# Shaping a minibinder for a UspA domain

The target is a UspA domain-containing protein from the TACK group, possibly one domain of it: MKKSLYMNILVPLDGSKYSEKALIHACEMAKNYQSRLILVYVVEKSIPINLLDRKEYLEILRKFGNKVLTKGKETATKRGVDSKIVMKEGNVSSEIIKLAKKEQCNMIIVGSKGLGSAARLFLGSVSNKLANNSTCSILIVK

The starting binder has 64 residues: SEEELIQDIVSAFAGDPDVTVGKPVEASIAFKDENGKRVIRRIRVQKVKQKDGSKPKPVATLLN

In silico complex, binder last:
């Protein structure tokens, strides 16, 4: 009966060890409740760069995001968990909240910190914005 | 319910290699309560040895 409570679980990934820990926890929940995981990478378009370099920068991020998502799907598959990968572009927290609604996710499981937190504070601040702004349950894993 | 949500989350820590006996991990849980209010709970999870020798099981402490 708990299967319907956690039918879809959203896991934002950014390639960091923190998002990988969040994915492992999500896999364990999914095994317990036969959930499907939605793995998302968001290409952040608001990073200021000059226009001449923007196209190349976004292509690098898309390539990196594809590797992150592919590895995440492989991890879920090895753990016996069904998963779907999704790439979005835009504001990270906004795209995650929108996707959670679109996919009817009951829970978002996210890491407390992100990749290169000193140079980019994106995933850490994203977890706080999700905790305060999302309508579904949020688990922040340290 | 809040208790059921926390228990579901805590049980999933069984597979976390970073959570061992005597080495706790913290997590934060944000959810809507029965009145629609946003609630944030902080928990500390560690594994506890079982008397029958089975695998240590995760146990949570609410930190509020």
């Amino acid at each position: 009966m708990k299967k319907s409570l956690y039918m879809n679980i959203l896991v934002p990934l950014d390639g960091s060890k923190y998002s990988e820990k969040a994915l492992i926890h999500a896999c364990e929940m999914a095994k317990n409740y036969q959930s499907r995981l939605i793995l998302v990478y968001v290409v952040e378009k608001s990073i200021p760069i000059n226009l001449l370099d923007r196209k190349e920068y976004l292509e690098i991020l898309r390539k990196f995001g594809n590797k992150v998502l592919t590895k995440g799907k492989e991890t879920a598959t090895k753990r016996g968990v069904d998963s779907k990968i999704v790439m979005k572009e835009g504001n990270v927290s906004s795209e995650i909240i929108k996707l959670a609604k679109k996919e009817q996710c009951n829970m978002i499981i996210v890491g407390s910190k992100g990749l290169g937190s000193a140079a980019r504070l994106f995933l850490g601040s994203v977890s706080n914005k999700l905790a305060n702004n999302s309508t579904c349950s949020i688990l922040i894993v340290k | 319910s809040e208790e059921e949500l926390i228990q579901d989350i805590v049980s999933a820590f069984a597979g976390d290699p970073d959570v061992t006996v005597g080495k706790p991990v913290e997590a934060s849980i944000a959810f809507k309560d029965e009145n629609g209010k946003r609630v944030i709970r902080r928990i500390r999870v560690q594994k506890v040895k079982q008397k029958d020798g089975s695998k240590p099981k995760p146990v949570a402490t609410l930190l509020n």

The site has two parts. The binder's first helix lies against target Y6, H25, M29, Y33, M107 and L139, a largely nonpolar surface. Its first strand pairs with the target backbone at I138, I140 and K142, while binder R38 reaches over from the second strand. Below, residues belong to the binder unless assigned to the target.

All structures and binding outcomes here are computed, not measured. Each variant is made from the best design so far, called the parent.

## 1. A27→G and R38→K

Q: Strand residue A27 grazes target L139 and I140, and R38 hydrogen-bonds to the target backbone at A131, S134 and C136. Do A27→G and R38→K make the binder stickier?

A: No, it is predicted to be less sticky. K38 keeps only the bond to target A131, and G27 makes little contact. Lysine probably cannot span the backbone oxygens as arginine's broad tip does, though glycine may also loosen the strand.

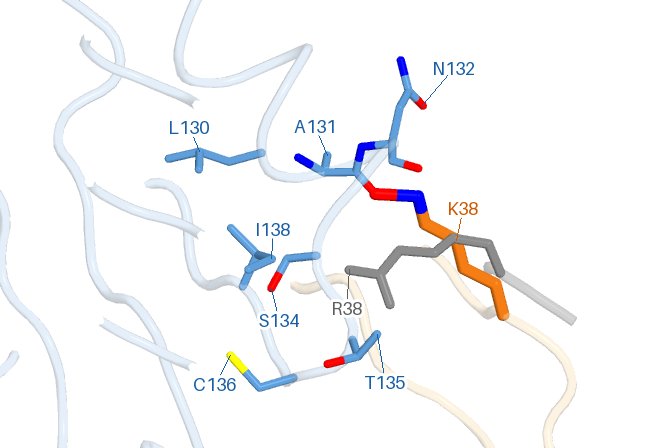
R38→K near target A131, S134 and C136, with the old side chain gray, the new one orange and target residues blue. Here and below, any dashes link polar atoms that lie close in one sampled model; the text counts only contacts that most of the models share.

## 2. L5→E

Q: Helix residue L5 rests against target Y6. What happens to binding in the L5→E variant?

A: It likely goes down. E5 trades that packing for a hydrogen bond to target S137, which may not repay the cost of placing a charge beside nonpolar surface.

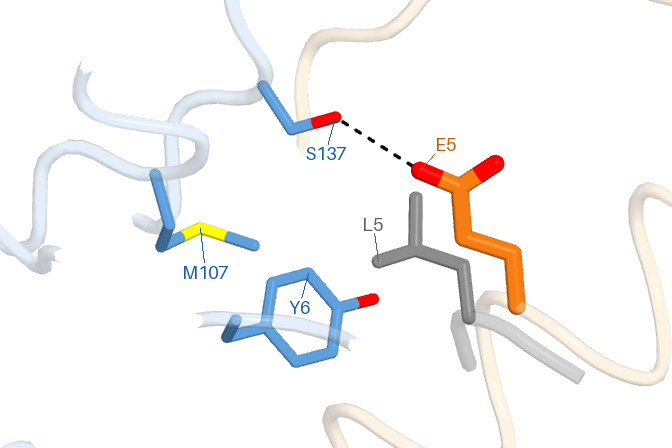
L5→E beside target Y6, M107 and S137.

## 3. D8→I and K32→Q

Q: Helix residue D8 forms a salt bridge with target K2 and hydrogen bonds with target Y6 and Y33. Strand residue K32 brushes target T135. Do D8→I and K32→Q undermine what the parent does well?

A: Yes, they weaken predicted binding. I8 packs against target L5, M29 and Y33, and Q32 against target T135. Losing aspartate's polar network is the likelier cause, though the substitutions are not separated.

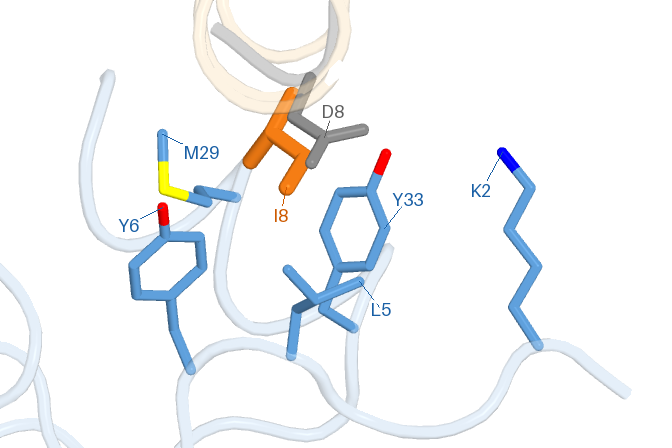
D8→I among target K2, Y6, M29 and Y33.

## 4. I9→V

Q: Helix residue I9 sits on target M107 and L139. Does I9→V make the binder stickier?

A: No, it is modelled as about equally sticky, and the parent stays. V9 still reaches target L139, so a smaller branched, nonpolar side chain seems adequate.

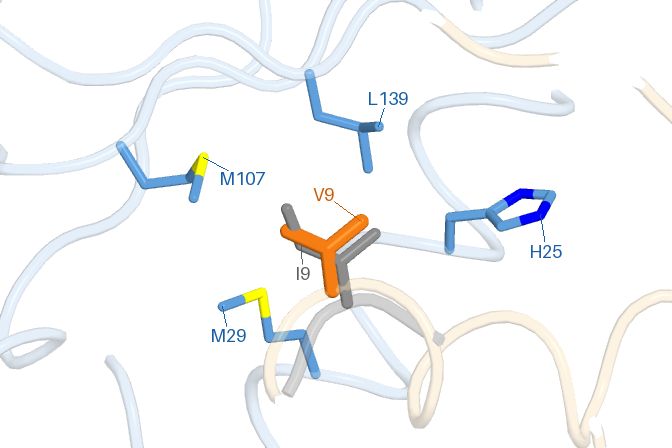
I9→V near target M29, M107 and L139.

## 5. I9→L and V25→E

Q: I9 contacts target M107 and L139, while strand residue V25 skims target K142. What happens to binding with I9→L and V25→E?

A: It is expected to fall. L9 keeps its partners and adds target M29, and E25 forms a salt bridge with target K21. However, E26 loses its backbone bond to target K142, and R42 approaches that like charge. These disturbances may outweigh the gains.

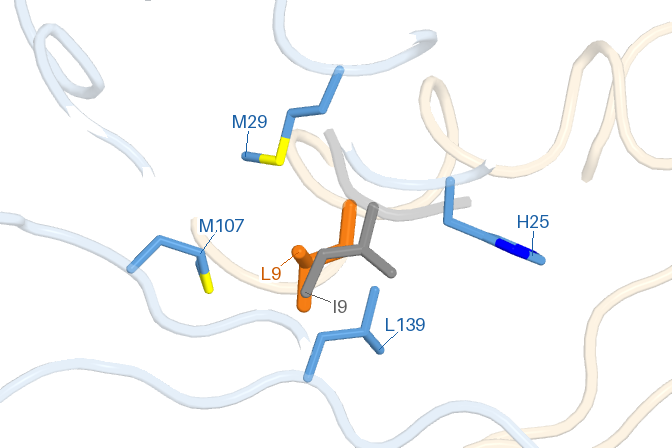
I9→L near target M29, M107 and L139.

## 6. S11→V and S28→M

Q: Helix residue S11 hydrogen-bonds to target N32, and strand residue S28 touches target I140 and pairs with its backbone. Do S11→V and S28→M undermine the parent?

A: No, they are predicted to build on it, and both carry forward. V11 packs against target M29 and N32. M28 keeps serine's contacts and extends to target F122 and L123. Burying more nonpolar surface probably helps, though either substitution could be responsible.

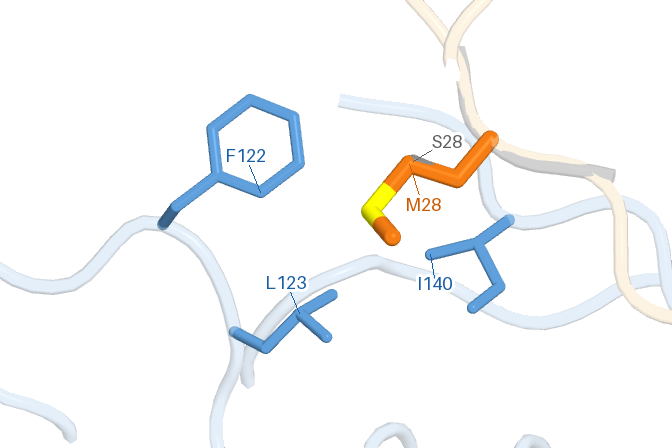
S28→M beside target F122, L123 and I140.

## 7. F31→Y and K32→Q

Q: On the strand, F31 only just reaches target S137, as K32 does target T135. Do F31→Y and K32→Q make the binder stickier?

A: Yes, it is predicted to be stickier, and this becomes the parent. Y31 remains marginal at the interface, while Q32 settles against target T135. That closer fit may help, but tyrosine's share is unknown. The result also points toward D8→I as the problem in variant 3.

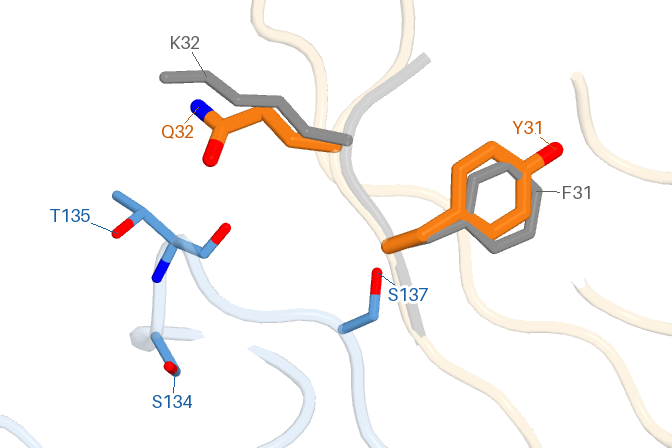
K32→Q and F31→Y near target S134, T135 and S137.

## 8. D18→E and A27→V

Q: Loop residue D18 forms a salt bridge with target K21, and A27 lightly touches target L139 and I140. What happens to binding with D18→E and A27→V?

A: It likely drops sharply. E18 keeps the bridge and V27 presses on target L139, while I9 loses the contact with target M29 that it has in this parent. Valine may crowd the neighboring helix, but the contacts do not clearly explain so large a loss.

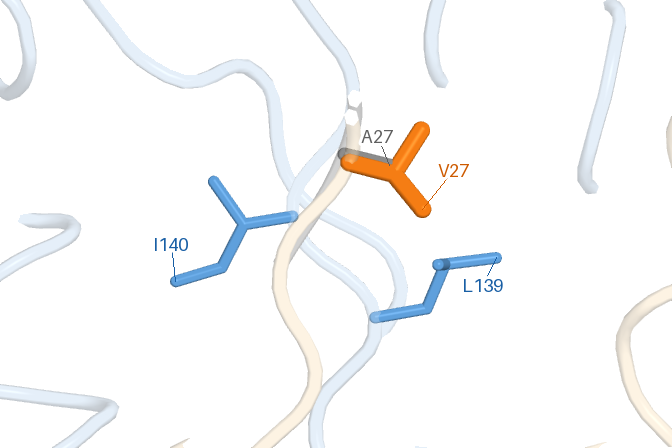
A27→V beside target L139 and I140.

## 9. Y31→N

Q: Y31 makes only glancing contact with target S137. Does Y31→N undermine the parent?

A: Yes, predicted binding suffers badly. N31 gains a hydrogen bond to target S137, but helix contacts rearrange, with L5 leaving target S137 and I9 leaving target M29. The aromatic ring may support the binder's own fold and so position the helix.

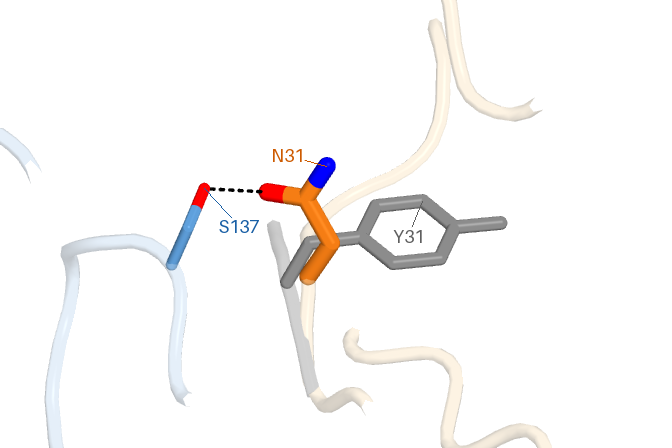
Y31→N beside target S137.

## 10. V11→H

Q: V11 lies against target M29 and N32. Does V11→H make the binder stickier?

A: No, it is modelled as less sticky. H11 hydrogen-bonds to target N32 and touches target Y33, but both it and I9 are now off target M29. A compact nonpolar side chain seems to suit that methionine better.

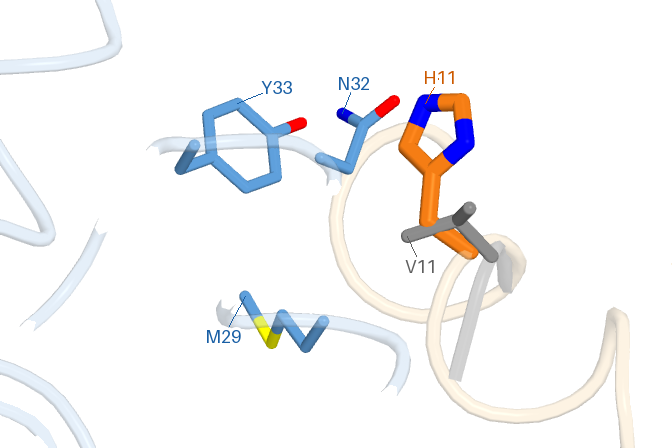
V11→H near target M29, N32 and Y33.

## 11. L5→V and I9→W

Q: In this parent, L5 touches target S137, and I9 nestles among target M29, M107 and L139. What happens to binding with L5→V and I9→W?

A: It is expected to fall steeply. V5 has no lasting contact. W9 hydrogen-bonds to target Y6 and meets target M107, S137 and I138, leaving target M29 and L139. Tryptophan may be too large for isoleucine's place, and valine too short for leucine's.

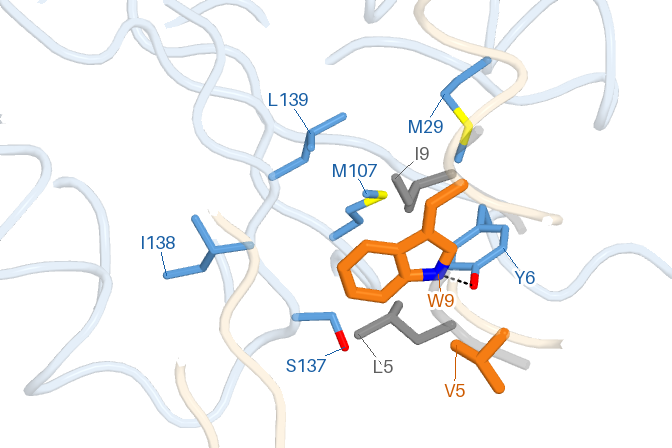
I9→W and L5→V among target Y6, M29, M107, S137 and L139.

## 12. L5→V and A27→S

Q: L5 rests on target S137, and A27 grazes target L139 and I140. Do L5→V and A27→S undermine the parent?

A: Yes, computed binding weakens. S27 hydrogen-bonds to the target backbone at I140 and K142, but V5 again finds no steady partner, and I9 loses target M29. The new bonds apparently fail to offset poorer helix packing.

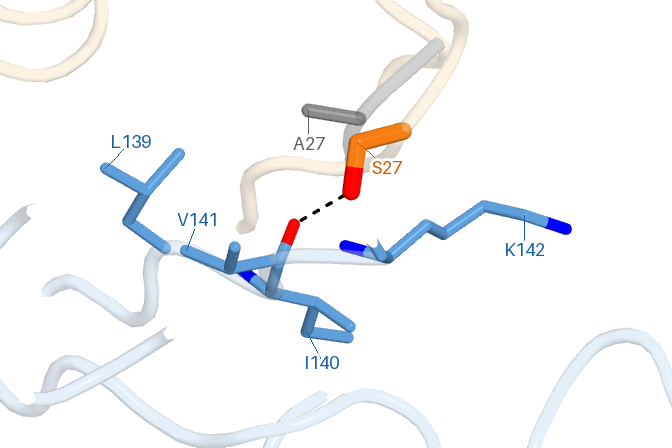
A27→S near target L139, I140 and K142.

## 13. P24→S

Q: P24, in the loop before the first strand, has no steady contact with the target. Does P24→S make the binder stickier?

A: Yes, it is predicted to be stickier, and S24 carries forward. Serine has no steady partner either, and D18 loses its salt bridge to target K21, so the contacts do not explain the gain. A more flexible loop is one possibility.

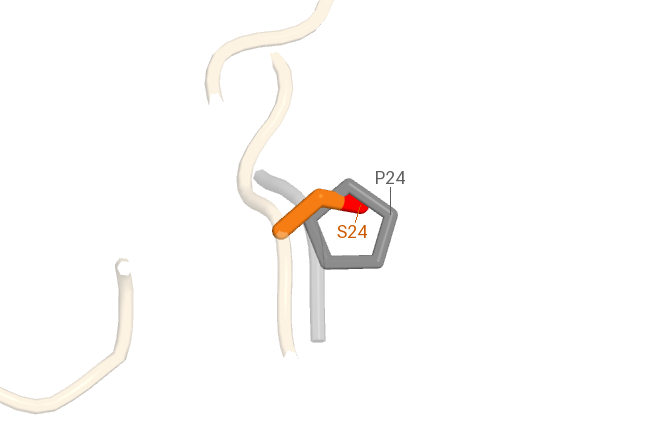
P24→S, with no target residue close enough to draw.

## 14. A30→L

Q: Strand residue A30 fits against target A131 and I138 and pairs with the latter's backbone. What happens to binding in the A30→L variant?

A: It likely goes far down. L30 keeps those contacts and adds target I140, but the parent's packing of R38 on target N132 and I40 on target A131 disappears. The extra bulk probably wedges the second strand away.

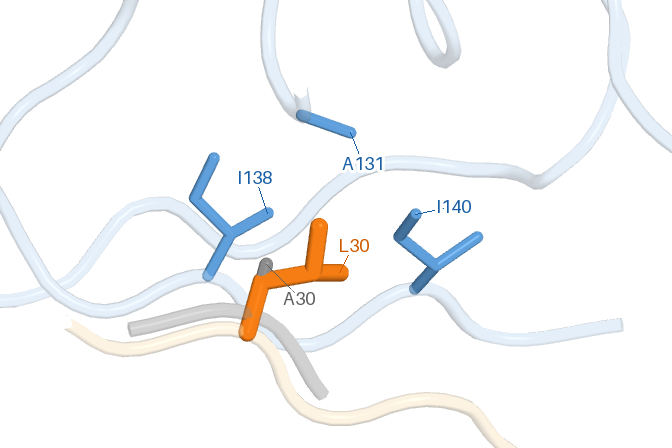
A30→L beside target A131, I138 and I140.

## 15. V11→D and M28→I

Q: V11 contacts target M29 and N32, and M28 covers target F122, L123 and I140. Do V11→D and M28→I undermine the parent?

A: Yes, severely, by prediction. I28 retains methionine's partners, whereas D11 scarcely reaches target N32. Replacing nonpolar packing with a charge looks the likelier cause, though a cost from isoleucine cannot be excluded.

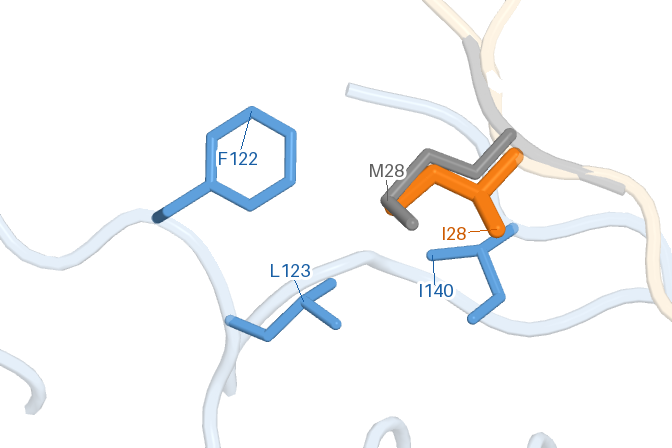
M28→I beside target F122, L123 and I140.

## 16. A30→K

Q: A30 tucks against target A131 and I138. Does A30→K make the binder stickier?

A: No, it is computed to be less sticky. K30 keeps alanine's contacts and hydrogen-bonds to the target backbone at S134 and C136, but R38 loses its bonds to those same residues. Lysine seems to displace the arginine, again suggesting little spare room.

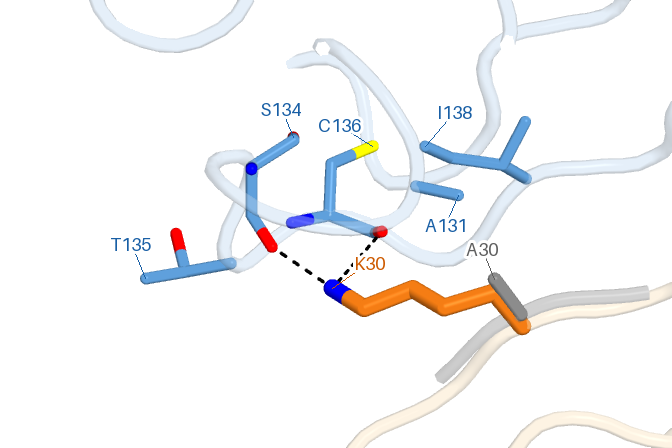
A30→K among target A131, S134, C136 and I138.

## 17. V11→Y and F13→T

Q: On the helix, V11 meets target M29 and N32, and F13 meets target H25 and L139. What happens to binding with V11→Y and F13→T?

A: It is expected to drop greatly. Y11 makes a backbone hydrogen bond with target N32 but lacks valine's packing, and T13 keeps only target H25. Both give up nonpolar contact, so both may contribute.

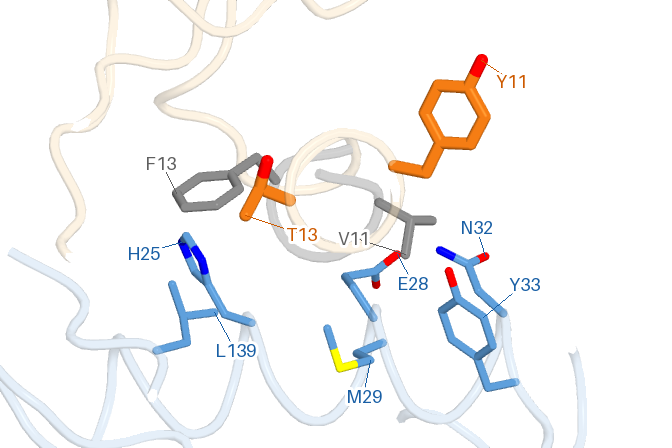
V11→Y and F13→T near target H25, M29, N32 and L139.

## 18. V11→D and A30→P

Q: V11 rests on target M29 and N32, while A30 touches target A131 and pairs with target I138. Do V11→D and A30→P undermine the parent?

A: Yes, predicted binding is far weaker. The binder shifts, D11 has no steady contact, and P30 lies along target S134 to S137 without the backbone bond. Proline lacks an amide hydrogen and probably disrupts strand pairing, adding to any cost from aspartate.

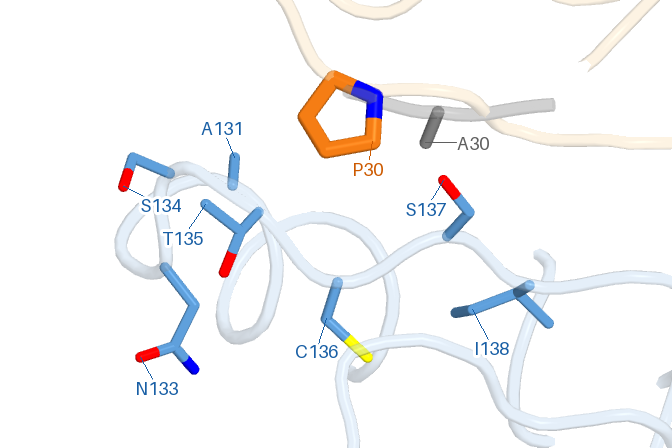
A30→P near target S134, T135, C136, S137 and I138.

## 19. A12→R

Q: Helix residue A12 sits against target H25. Does A12→R make the binder stickier?

A: No, it is predicted to be far less sticky. The binder cannot be placed reliably, so no new contacts can be read. Arginine plausibly does not fit where the helix runs close to the target.

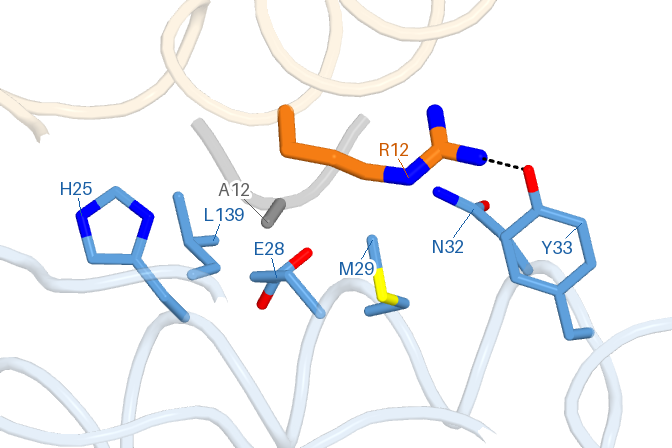
A12→R near target H25, E28, M29 and N32.

## The resulting design

The best design carries S11→V, P24→S, S28→M, F31→Y and K32→Q. It has a confidently modelled interface and is predicted to bind far better than the start.

Its sequence is: SEEELIQDIVVAFAGDPDVTVGKSVEAMIAYQDENGKRVIRRIRVQKVKQKDGSKPKPVATLLN

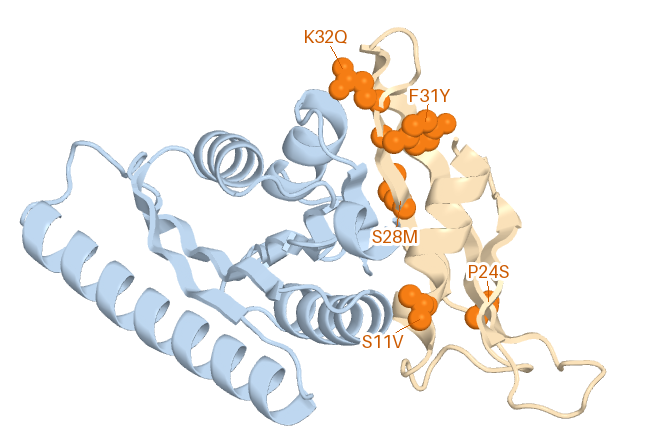
The final complex, with the target pale blue, the binder pale orange and the substituted side chains as orange spheres.

## What this target wants

Along the strands, the predictions favor backbone pairing with target I138 and I140, a small alanine at binder position 30, and arginine at 38 to bond with the target backbone. The favored design also has methionine at 28 reaching target F122 and L123, an aromatic ring at 31 and glutamine at 32, with serine at 24 in the preceding loop.

On the binder's helix, they favor aspartate at 8 for target K2 and Y6, leucine at 5, and alanine at 12. Isoleucine or valine at 9, valine at 11 and phenylalanine at 13 cover the surface around target M29 and L139. Several of these preferences rest on paired substitutions and are less certain.

The predictions argue against bulk at binder positions 12 and 30, proline in the pairing strand, losing the ring at 31, and charged or polar replacements at 5 and 11. A new hydrogen bond seldom appears to compensate for disturbed packing on this target.